# Varying a minibinder against a plant stress-inducible protein

The binder covers a mostly helical surface of a stress-inducible protein from Pentapetalae, where aromatic and sulfur-containing side chains lie among leucines and several arginines. It is a 68-residue minibinder that meets this surface with two helices.

Target sequence: MADEAKAKGNASFTAGNYTDTIHHFTEKISLAPDDHVLYSNRSAAQASVRKFAEAFSDAEKAVELKPDWPKGYYRVGTAHMWLRRYDDAVSACKNGLEIVPNNEALKSGLFCLSGLVMMPLKV

Starting binder: SLNLFGLELSPDAEELFFELVRILYRRYREAVEEARRQGEGEEEVRRLLRERIQRVISLYKWFAQSQQ

Co-folded model of the target and the binder:
Amino acid sequence: MADEAKAKGNASFTAGNYTDTIHHFTEKISLAPDDHVLYSNRSAAQASVRKFAEAFSDAEKAVELKPDWPKGYYRVGTAHMWLRRYDDAVSACKNGLEIVPNNEALKSGLFCLSGLVMMPLKV
Amino acid sequence: SLNLFGLELSPDAEELFFELVRILYRRYREAVEEARRQGEGEEEVRRLLRERIQRVISLYKWFAQSQQ
Repeated sequence: MADEAKAKGNASFTAGNYTDTIHHFTEKISLAPDDHVLYSNRSAAQASVRKFAEAFSDAEKAVELKPDWPKGYYRVGTAHMWLRRYDDAVSACKNGLEIVPNNEALKSGLFCLSGLVMMPLKV
Repeated sequence: SLNLFGLELSPDAEELFFELVRILYRRYREAVEEARRQGEGEEEVRRLLRERIQRVISLYKWFAQSQQ
């Protein structure tokens, strides 16, 4: 049931109908409120319609529900990027890597962000 | 929308990318001027700036792929 809802929401997302996608995942969340993937997918759809604070809230919920799921930390990091909180985006990648040290997406994000935000200026 | 590095950018993504580039430029501007004043180190500072710009590009690709 939740897997079918996830697949249908993904189809709406691909078609670029983000308002319907948000509504669809919201309905499915009412049926399966502990499914971390639904919150992660709604977070991405909310960001696409400039609901950045809501996208961040859903990304945090996904991490709360499944703390060992690397994509949740990826969603928190990208939500921080939309909110222009670059240091917090670094922290999200680091937090995920403390739990899943070999995740390539989080390692790539941390590498790029740290080389930009945290590296001191040296001449 | 802007097609940067083979990626289509939304207006919000364009502004974020350019904000990051502007931040990098401001942080390295004084280092370039200081290296010129000393007569040494300018090429190294320019190399570091180019490397950091490549990281912004990589970061944007990482960020843009978050929609998948």

All structures here, and all verdicts on whether binding rises, falls or holds, are computed rather than measured. Each round makes one substitution in the working design, the best binder so far.

## Round 1

Problem: Binder Gln67, in helix 2, grazes target Phe13 and Ala44. What does Q67A do?

Solution: The variant ranks about the same and is set aside. It has no reliable pose, but the glutamine seems dispensable.

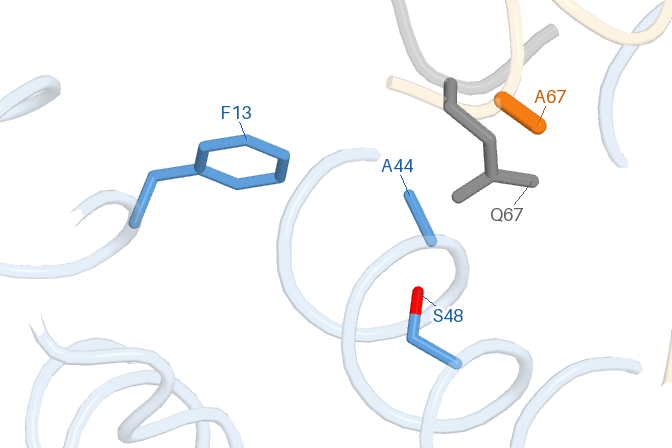
Q67A, with the old side chain gray, the new one orange, and target Phe13, Ala44 and Ser48 blue. Each close-up shows one of several predicted models, with close polar atoms joined by dashes; some don't hold up in repeat predictions, and the text doesn't count them.

## Round 2

Problem: E15W replaces a helix 1 glutamate that just reaches target Arg84. How does tryptophan fare?

Solution: Computed binding goes down, so Glu15 stays. The pose is uncertain, though losing a negative charge near arginine may matter.

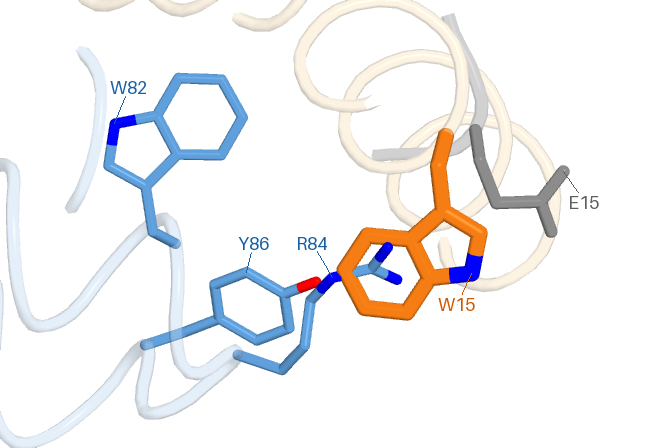
E15W laid onto the earlier pose, beside target Trp82, Arg84 and Tyr86.

## Round 3

Problem: Binder Ser66, in helix 2, rests against target Tyr74, and its backbone hydrogen-bonds to target Arg75. What follows from S66Y?

Solution: The rank holds, and serine is kept. Tyrosine touches target Tyr74 and Ala105, while the binder backbone at 66 and 67 bonds to Tyr74, apparently an even trade.

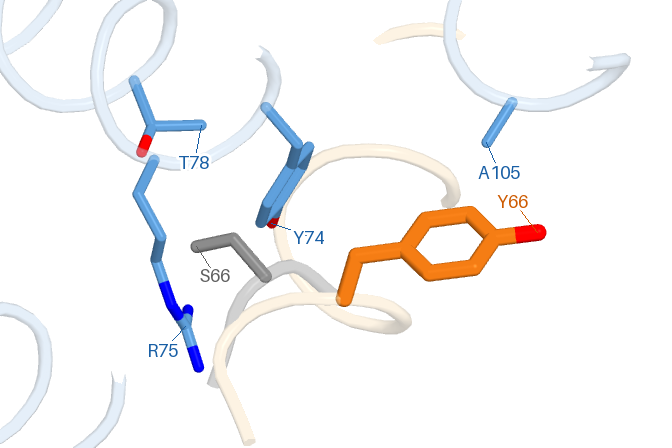
S66Y with target Tyr74, Arg75, Thr78 and Ala105.

## Round 4

Problem: Binder Gln38, in helix 1, makes no lasting target contact. Does Q38K matter?

Solution: It scores level with the working design and is dropped. No dependable pose emerges; the added charge probably lies outside the interface.

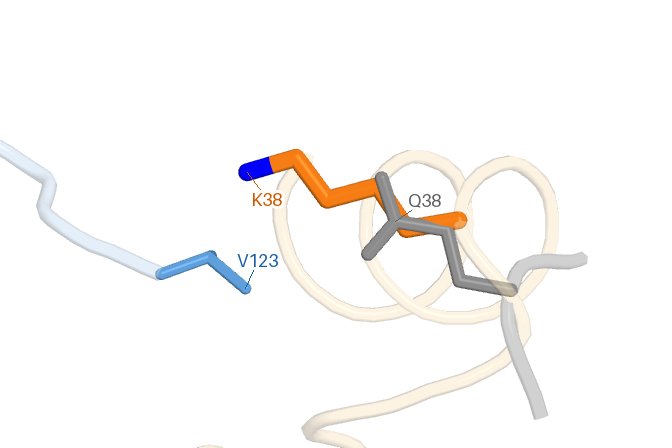
Q38K laid onto the earlier pose, with target Val123.

## Round 5

Problem: Binder Phe63, in helix 2, nestles against target Thr78, Met81 and Trp82. What happens with F63Y?

Solution: The variant is expected to be a weaker binder, so phenylalanine remains. Its placement is unresolved, but a hydroxyl may be costly to bury in this largely nonpolar patch.

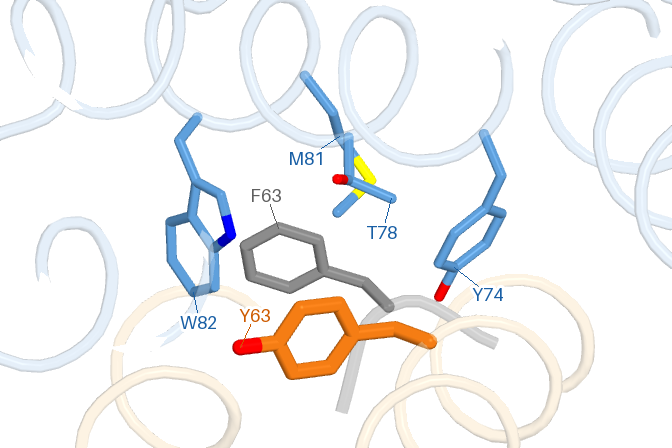
F63Y among target Tyr74, Thr78, Met81 and Trp82.

## Round 6

Problem: Binder Arg27, in helix 1, hydrogen-bonds to the target backbone at Leu116, Val117 and Met119. How does R27A compare?

Solution: Computed binding is about unchanged, and arginine is retained. The variant cannot be placed reliably; perhaps those bonds gain little over bonds to water.

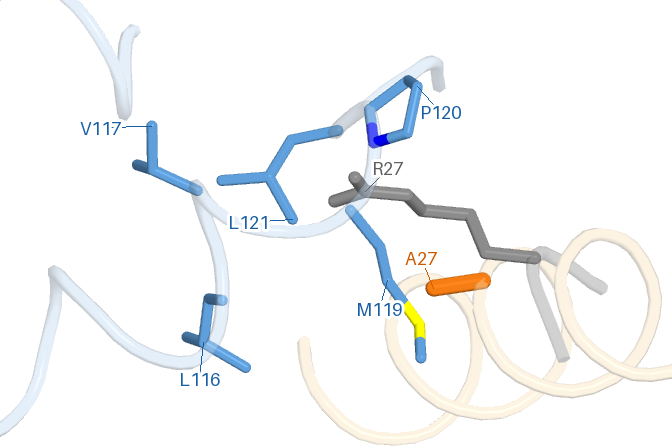
R27A near target Leu116, Val117 and Met119.

## Round 7

Problem: Binder Trp62, in helix 2, contacts target Tyr74, Thr78, Cys93 and Gly109 and hydrogen-bonds to the backbone of target Ala105. What does W62L do?

Solution: It ranks lower and is discarded. Although the pose is unclear, leucine probably cannot fill the space of tryptophan's double ring.

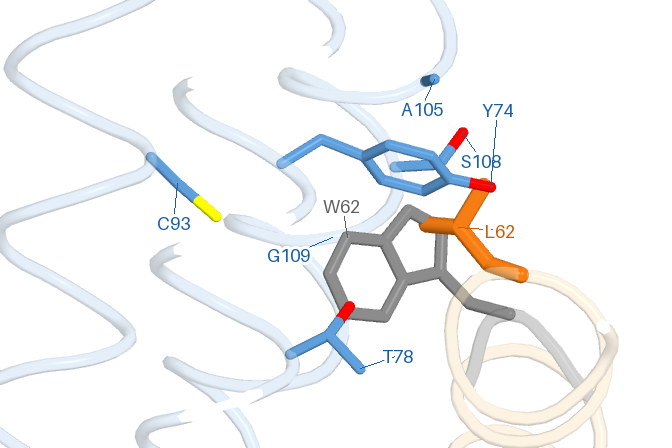
W62L with target Tyr74, Thr78, Cys93, Ala105 and Gly109.

## Round 8

Problem: Binder Ser58, in helix 2, brushes target Cys112. What comes of S58R?

Solution: The two designs rank alike, so serine stays. Without a trustworthy pose, the tolerance for a long, charged side chain goes unexplained.

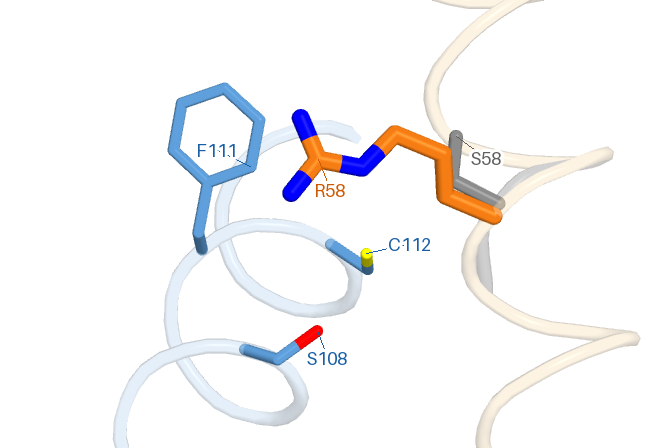
S58R beside target Ser108, Phe111 and Cys112.

## Round 9

Problem: Binder Ala31, in helix 1, leans on target Leu121. How does adding a hydroxyl through A31S play out?

Solution: Computed binding holds steady, and alanine remains. Serine keeps the contact and bonds to Leu121's backbone, while binder Arg52 leaves target Met119. These changes may cancel.

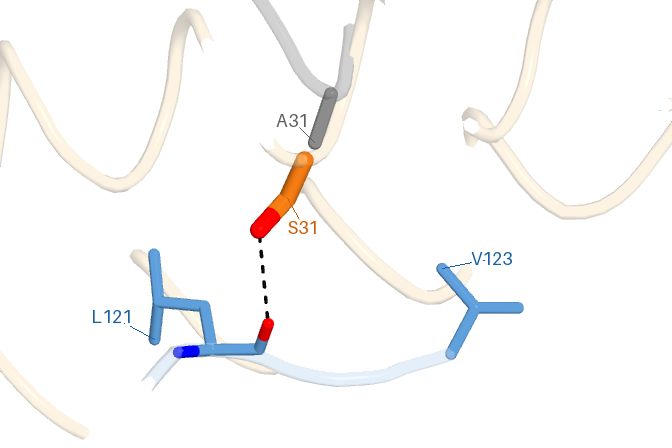
A31S with target Leu121 and Val123.

## Round 10

Problem: Binder Arg52, in helix 2, lies against target Gly115 and Met119 and hydrogen-bonds to that glycine's backbone. What is the effect of R52L?

Solution: Computed binding goes up sharply, and this becomes the working design. Leu52 itself has no steady target contact, but the pose shifts. Binder Ala13, Ile23 and Leu24 gain contacts with target Trp82, Leu116 and Gly115, respectively. Binder Leu16 leaves target Met81 and Tyr86, and binder Val56 leaves target Leu116. The benefit therefore seems indirect: removing the arginine may let helix 1 settle more favorably on the nonpolar surface.

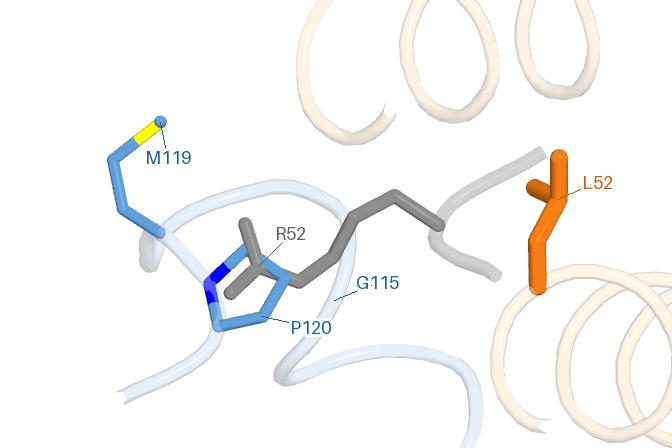
R52L with target Gly115, Met119 and Pro120.

## Round 11

Problem: Binder Trp62 now touches target Tyr74, Gly77, Thr78, Met81, Cys93 and Gly109, hydrogen-bonding to Thr78 and, through its backbone, Tyr74. How does W62F fare?

Solution: It scores below the working design, so tryptophan stays. Phenylalanine reaches target Cys112 and Leu113 but loses Gly77, Cys93 and the Thr78 bond. Like leucine, it is smaller and lacks the ring NH, which may explain both results.

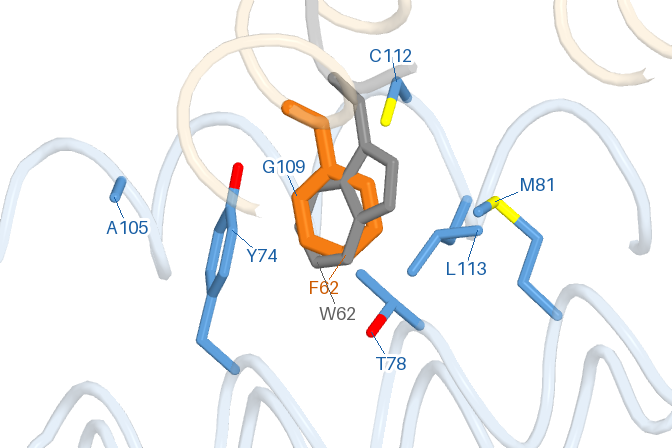
W62F among target Tyr74, Thr78, Met81, Cys112 and Leu113.

## Round 12

Problem: Binder Leu59, in helix 2, sits against target Cys112. What does L59H bring?

Solution: The variant is expected to be a much weaker binder and is rejected. Histidine touches target Cys112 and Leu116 and bonds to the cysteine's backbone, but binder Asp12, Trp62 and Ser66 lose contacts with target Trp82, Gly77 and Arg75, respectively. A polar ring in this greasy spot probably unsettles the wider interface.

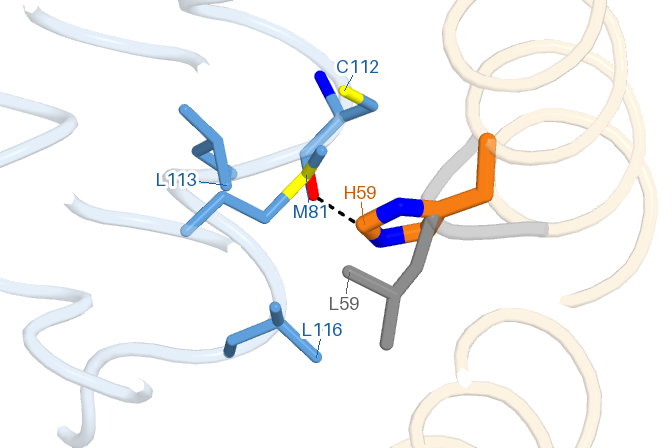
L59H with target Met81, Cys112, Leu113 and Leu116.

## Round 13

Problem: Binder Ser58 now skims target Ser108, Phe111 and Cys112. Does S58A make a difference?

Solution: The rank hardly moves, and serine is kept. Alanine makes the same faint contacts, suggesting that the hydroxyl contributes little in this design.

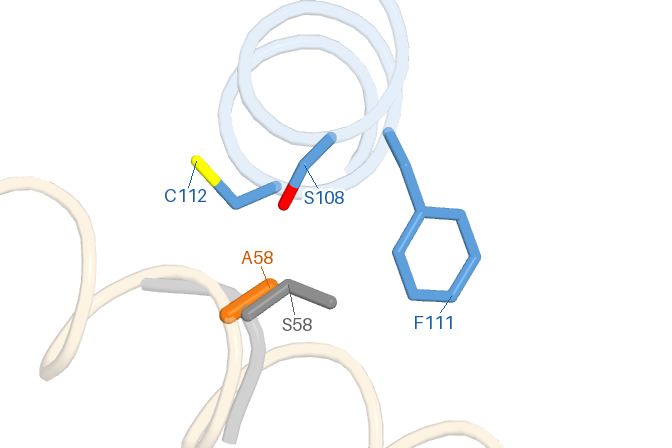
S58A near target Ser108, Phe111 and Cys112.

## Round 14

Problem: Binder Gln68, just past helix 2, lightly touches target Phe13, Lys71 and Arg75. What happens with Q68Y?

Solution: Computed binding goes down, leaving glutamine in place. Tyrosine only grazes target Lys71 and Arg75, and the contacts offer no clear explanation.

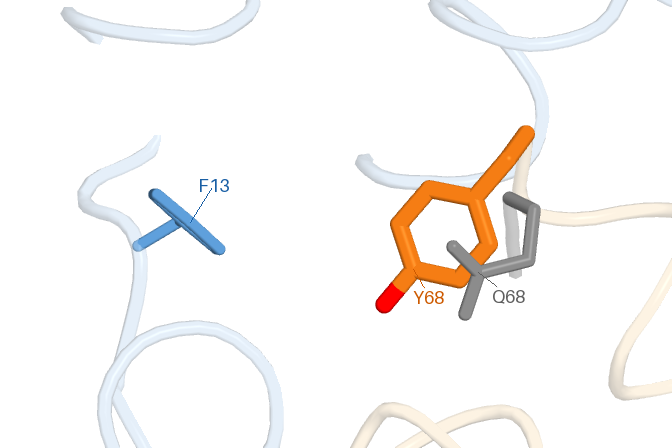
Q68Y with target Phe13.

## Round 15

Problem: Binder Glu51, in helix 2, is in marginal contact with target Phe111 and Pro120. How does E51I compare?

Solution: It ranks far higher and becomes the working design. Isoleucine presses against target Phe111. Binder Arg55 and Ser58 both gain contact with target Cys112, and Ser58 hydrogen-bonds to target Ser108, although Arg55 loses a bond to target Ser114. A branched hydrocarbon likely suits the aromatic ring better than a carboxylate, which prefers water.

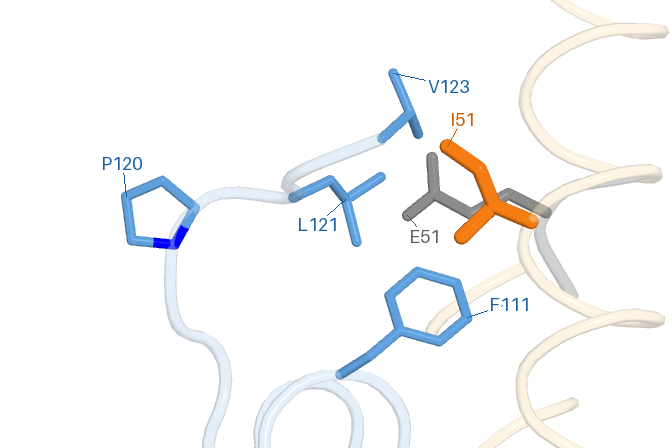
E51I beside target Phe111, Pro120 and Leu121.

## Round 16

Problem: Binder Ser66 touches target Tyr74, and its backbone now bonds to both Tyr74 and Arg75. What does S66A do?

Solution: Computed binding stays level, and serine remains. Alanine preserves all these contacts. As with tyrosine, the backbone seems to matter more than the side chain.

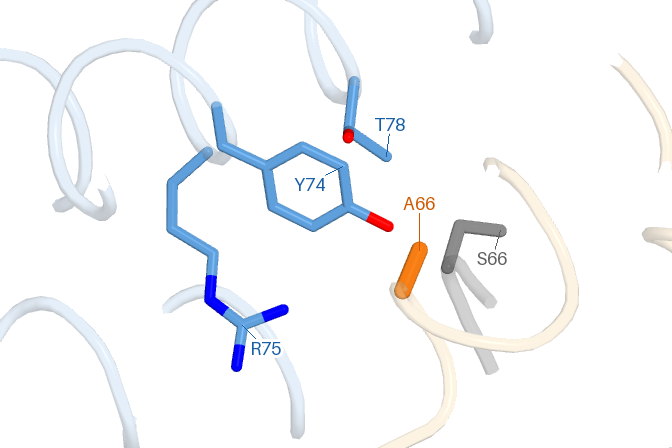
S66A with target Tyr74, Arg75 and Thr78.

## Round 17

Problem: Binder Arg27 now hydrogen-bonds only to the backbone of target Leu116. What follows from R27F?

Solution: It scores about the same and is not adopted. Phenylalanine lies against target Leu116 and Met118, so nonpolar packing may stand in for a bond of modest value.

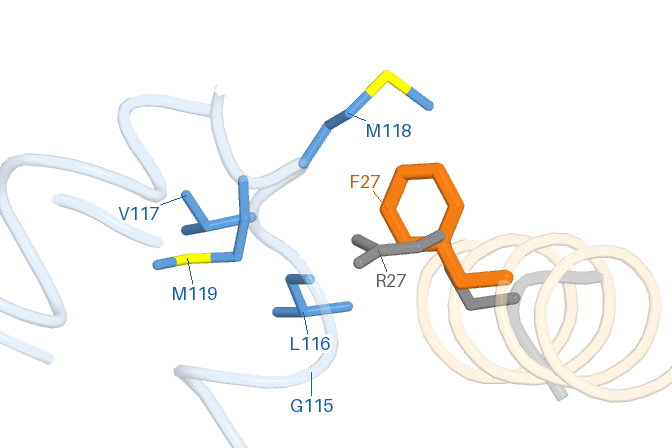
R27F near target Leu116, Val117 and Met118.

## Round 18

Problem: Binder Arg55, in helix 2, runs along target Phe111, Cys112 and Gly115 and hydrogen-bonds to Phe111's backbone. How does R55I fare?

Solution: A weaker binder is predicted, so arginine stays. Isoleucine still touches target Phe111 and Cys112, but the bond and the Gly115 contact vanish, and binder Ile51 parts from Phe111. Arginine's reach and polar tip probably both help.

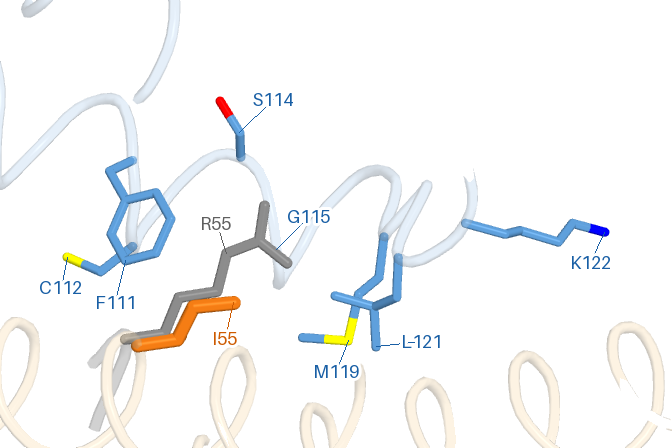
R55I with target Phe111, Cys112, Ser114 and Gly115.

## Round 19

Problem: R27L replaces the binder arginine bonded to target Leu116's backbone with a branched hydrocarbon. What is the result?

Solution: It ranks lower and is set aside. Leucine only brushes target Gly115 and Leu116. The lost bond alone cannot explain this, since phenylalanine is tolerated, as is alanine in the starting design. Leucine's shape may simply fit poorly.

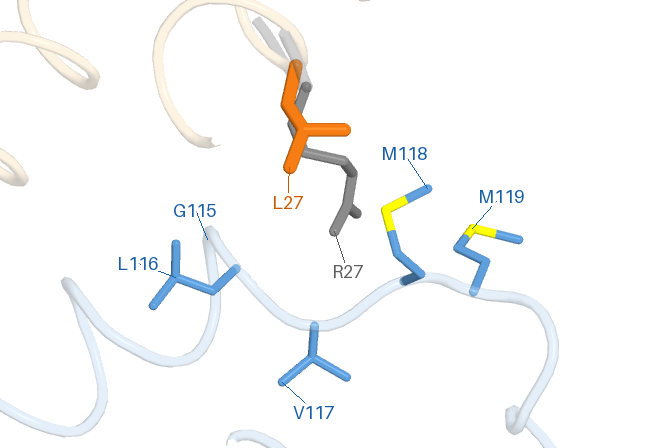
R27L beside target Gly115, Leu116 and Met118.

## What the target wants

The best design carries R52L/E51I and ranks far above the start.

Final sequence: SLNLFGLELSPDAEELFFELVRILYRRYREAVEEARRQGEGEEEVRRLLRILIQRVISLYKWFAQSQQ

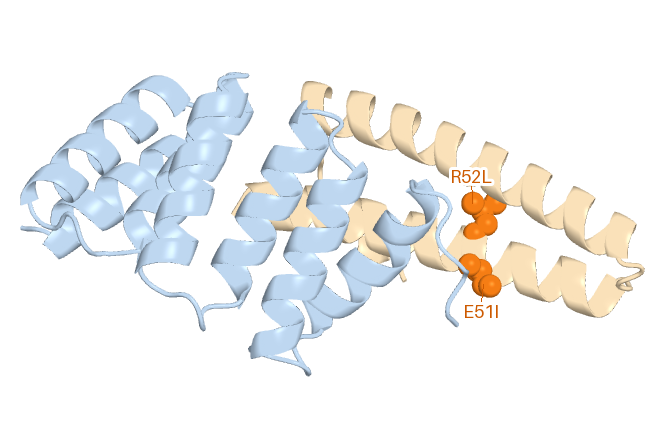
The final complex, with the target pale blue, the binder pale orange and the R52L/E51I side chains as orange spheres.

The predictions favor a nonpolar core on binder helix 2: tryptophan at 62 beside target Tyr74 and Thr78, phenylalanine at 63 on target Met81, and leucine at 59 on target Cys112. Around target Phe111 they prefer isoleucine at binder position 51 and a long, hydrogen-bonding arginine at 55. Leucine at 52 appears to help through the pose.

On helix 1, binder Ala13, Leu16, Leu20, Ile23 and Leu24 cover target Trp82, Tyr86 and Leu116, while binder Asp12 and Glu19 form salt bridges with target Arg50 and Arg84. These modelled roles are untested by substitution.

Binder positions 31, 38, 58, 66 and 67 tolerate the changes tried. The predictions disfavor added polarity at 59 or 63, smaller side chains at 55 or 62, bulky aromatics at 15 or 68, and leucine at 27.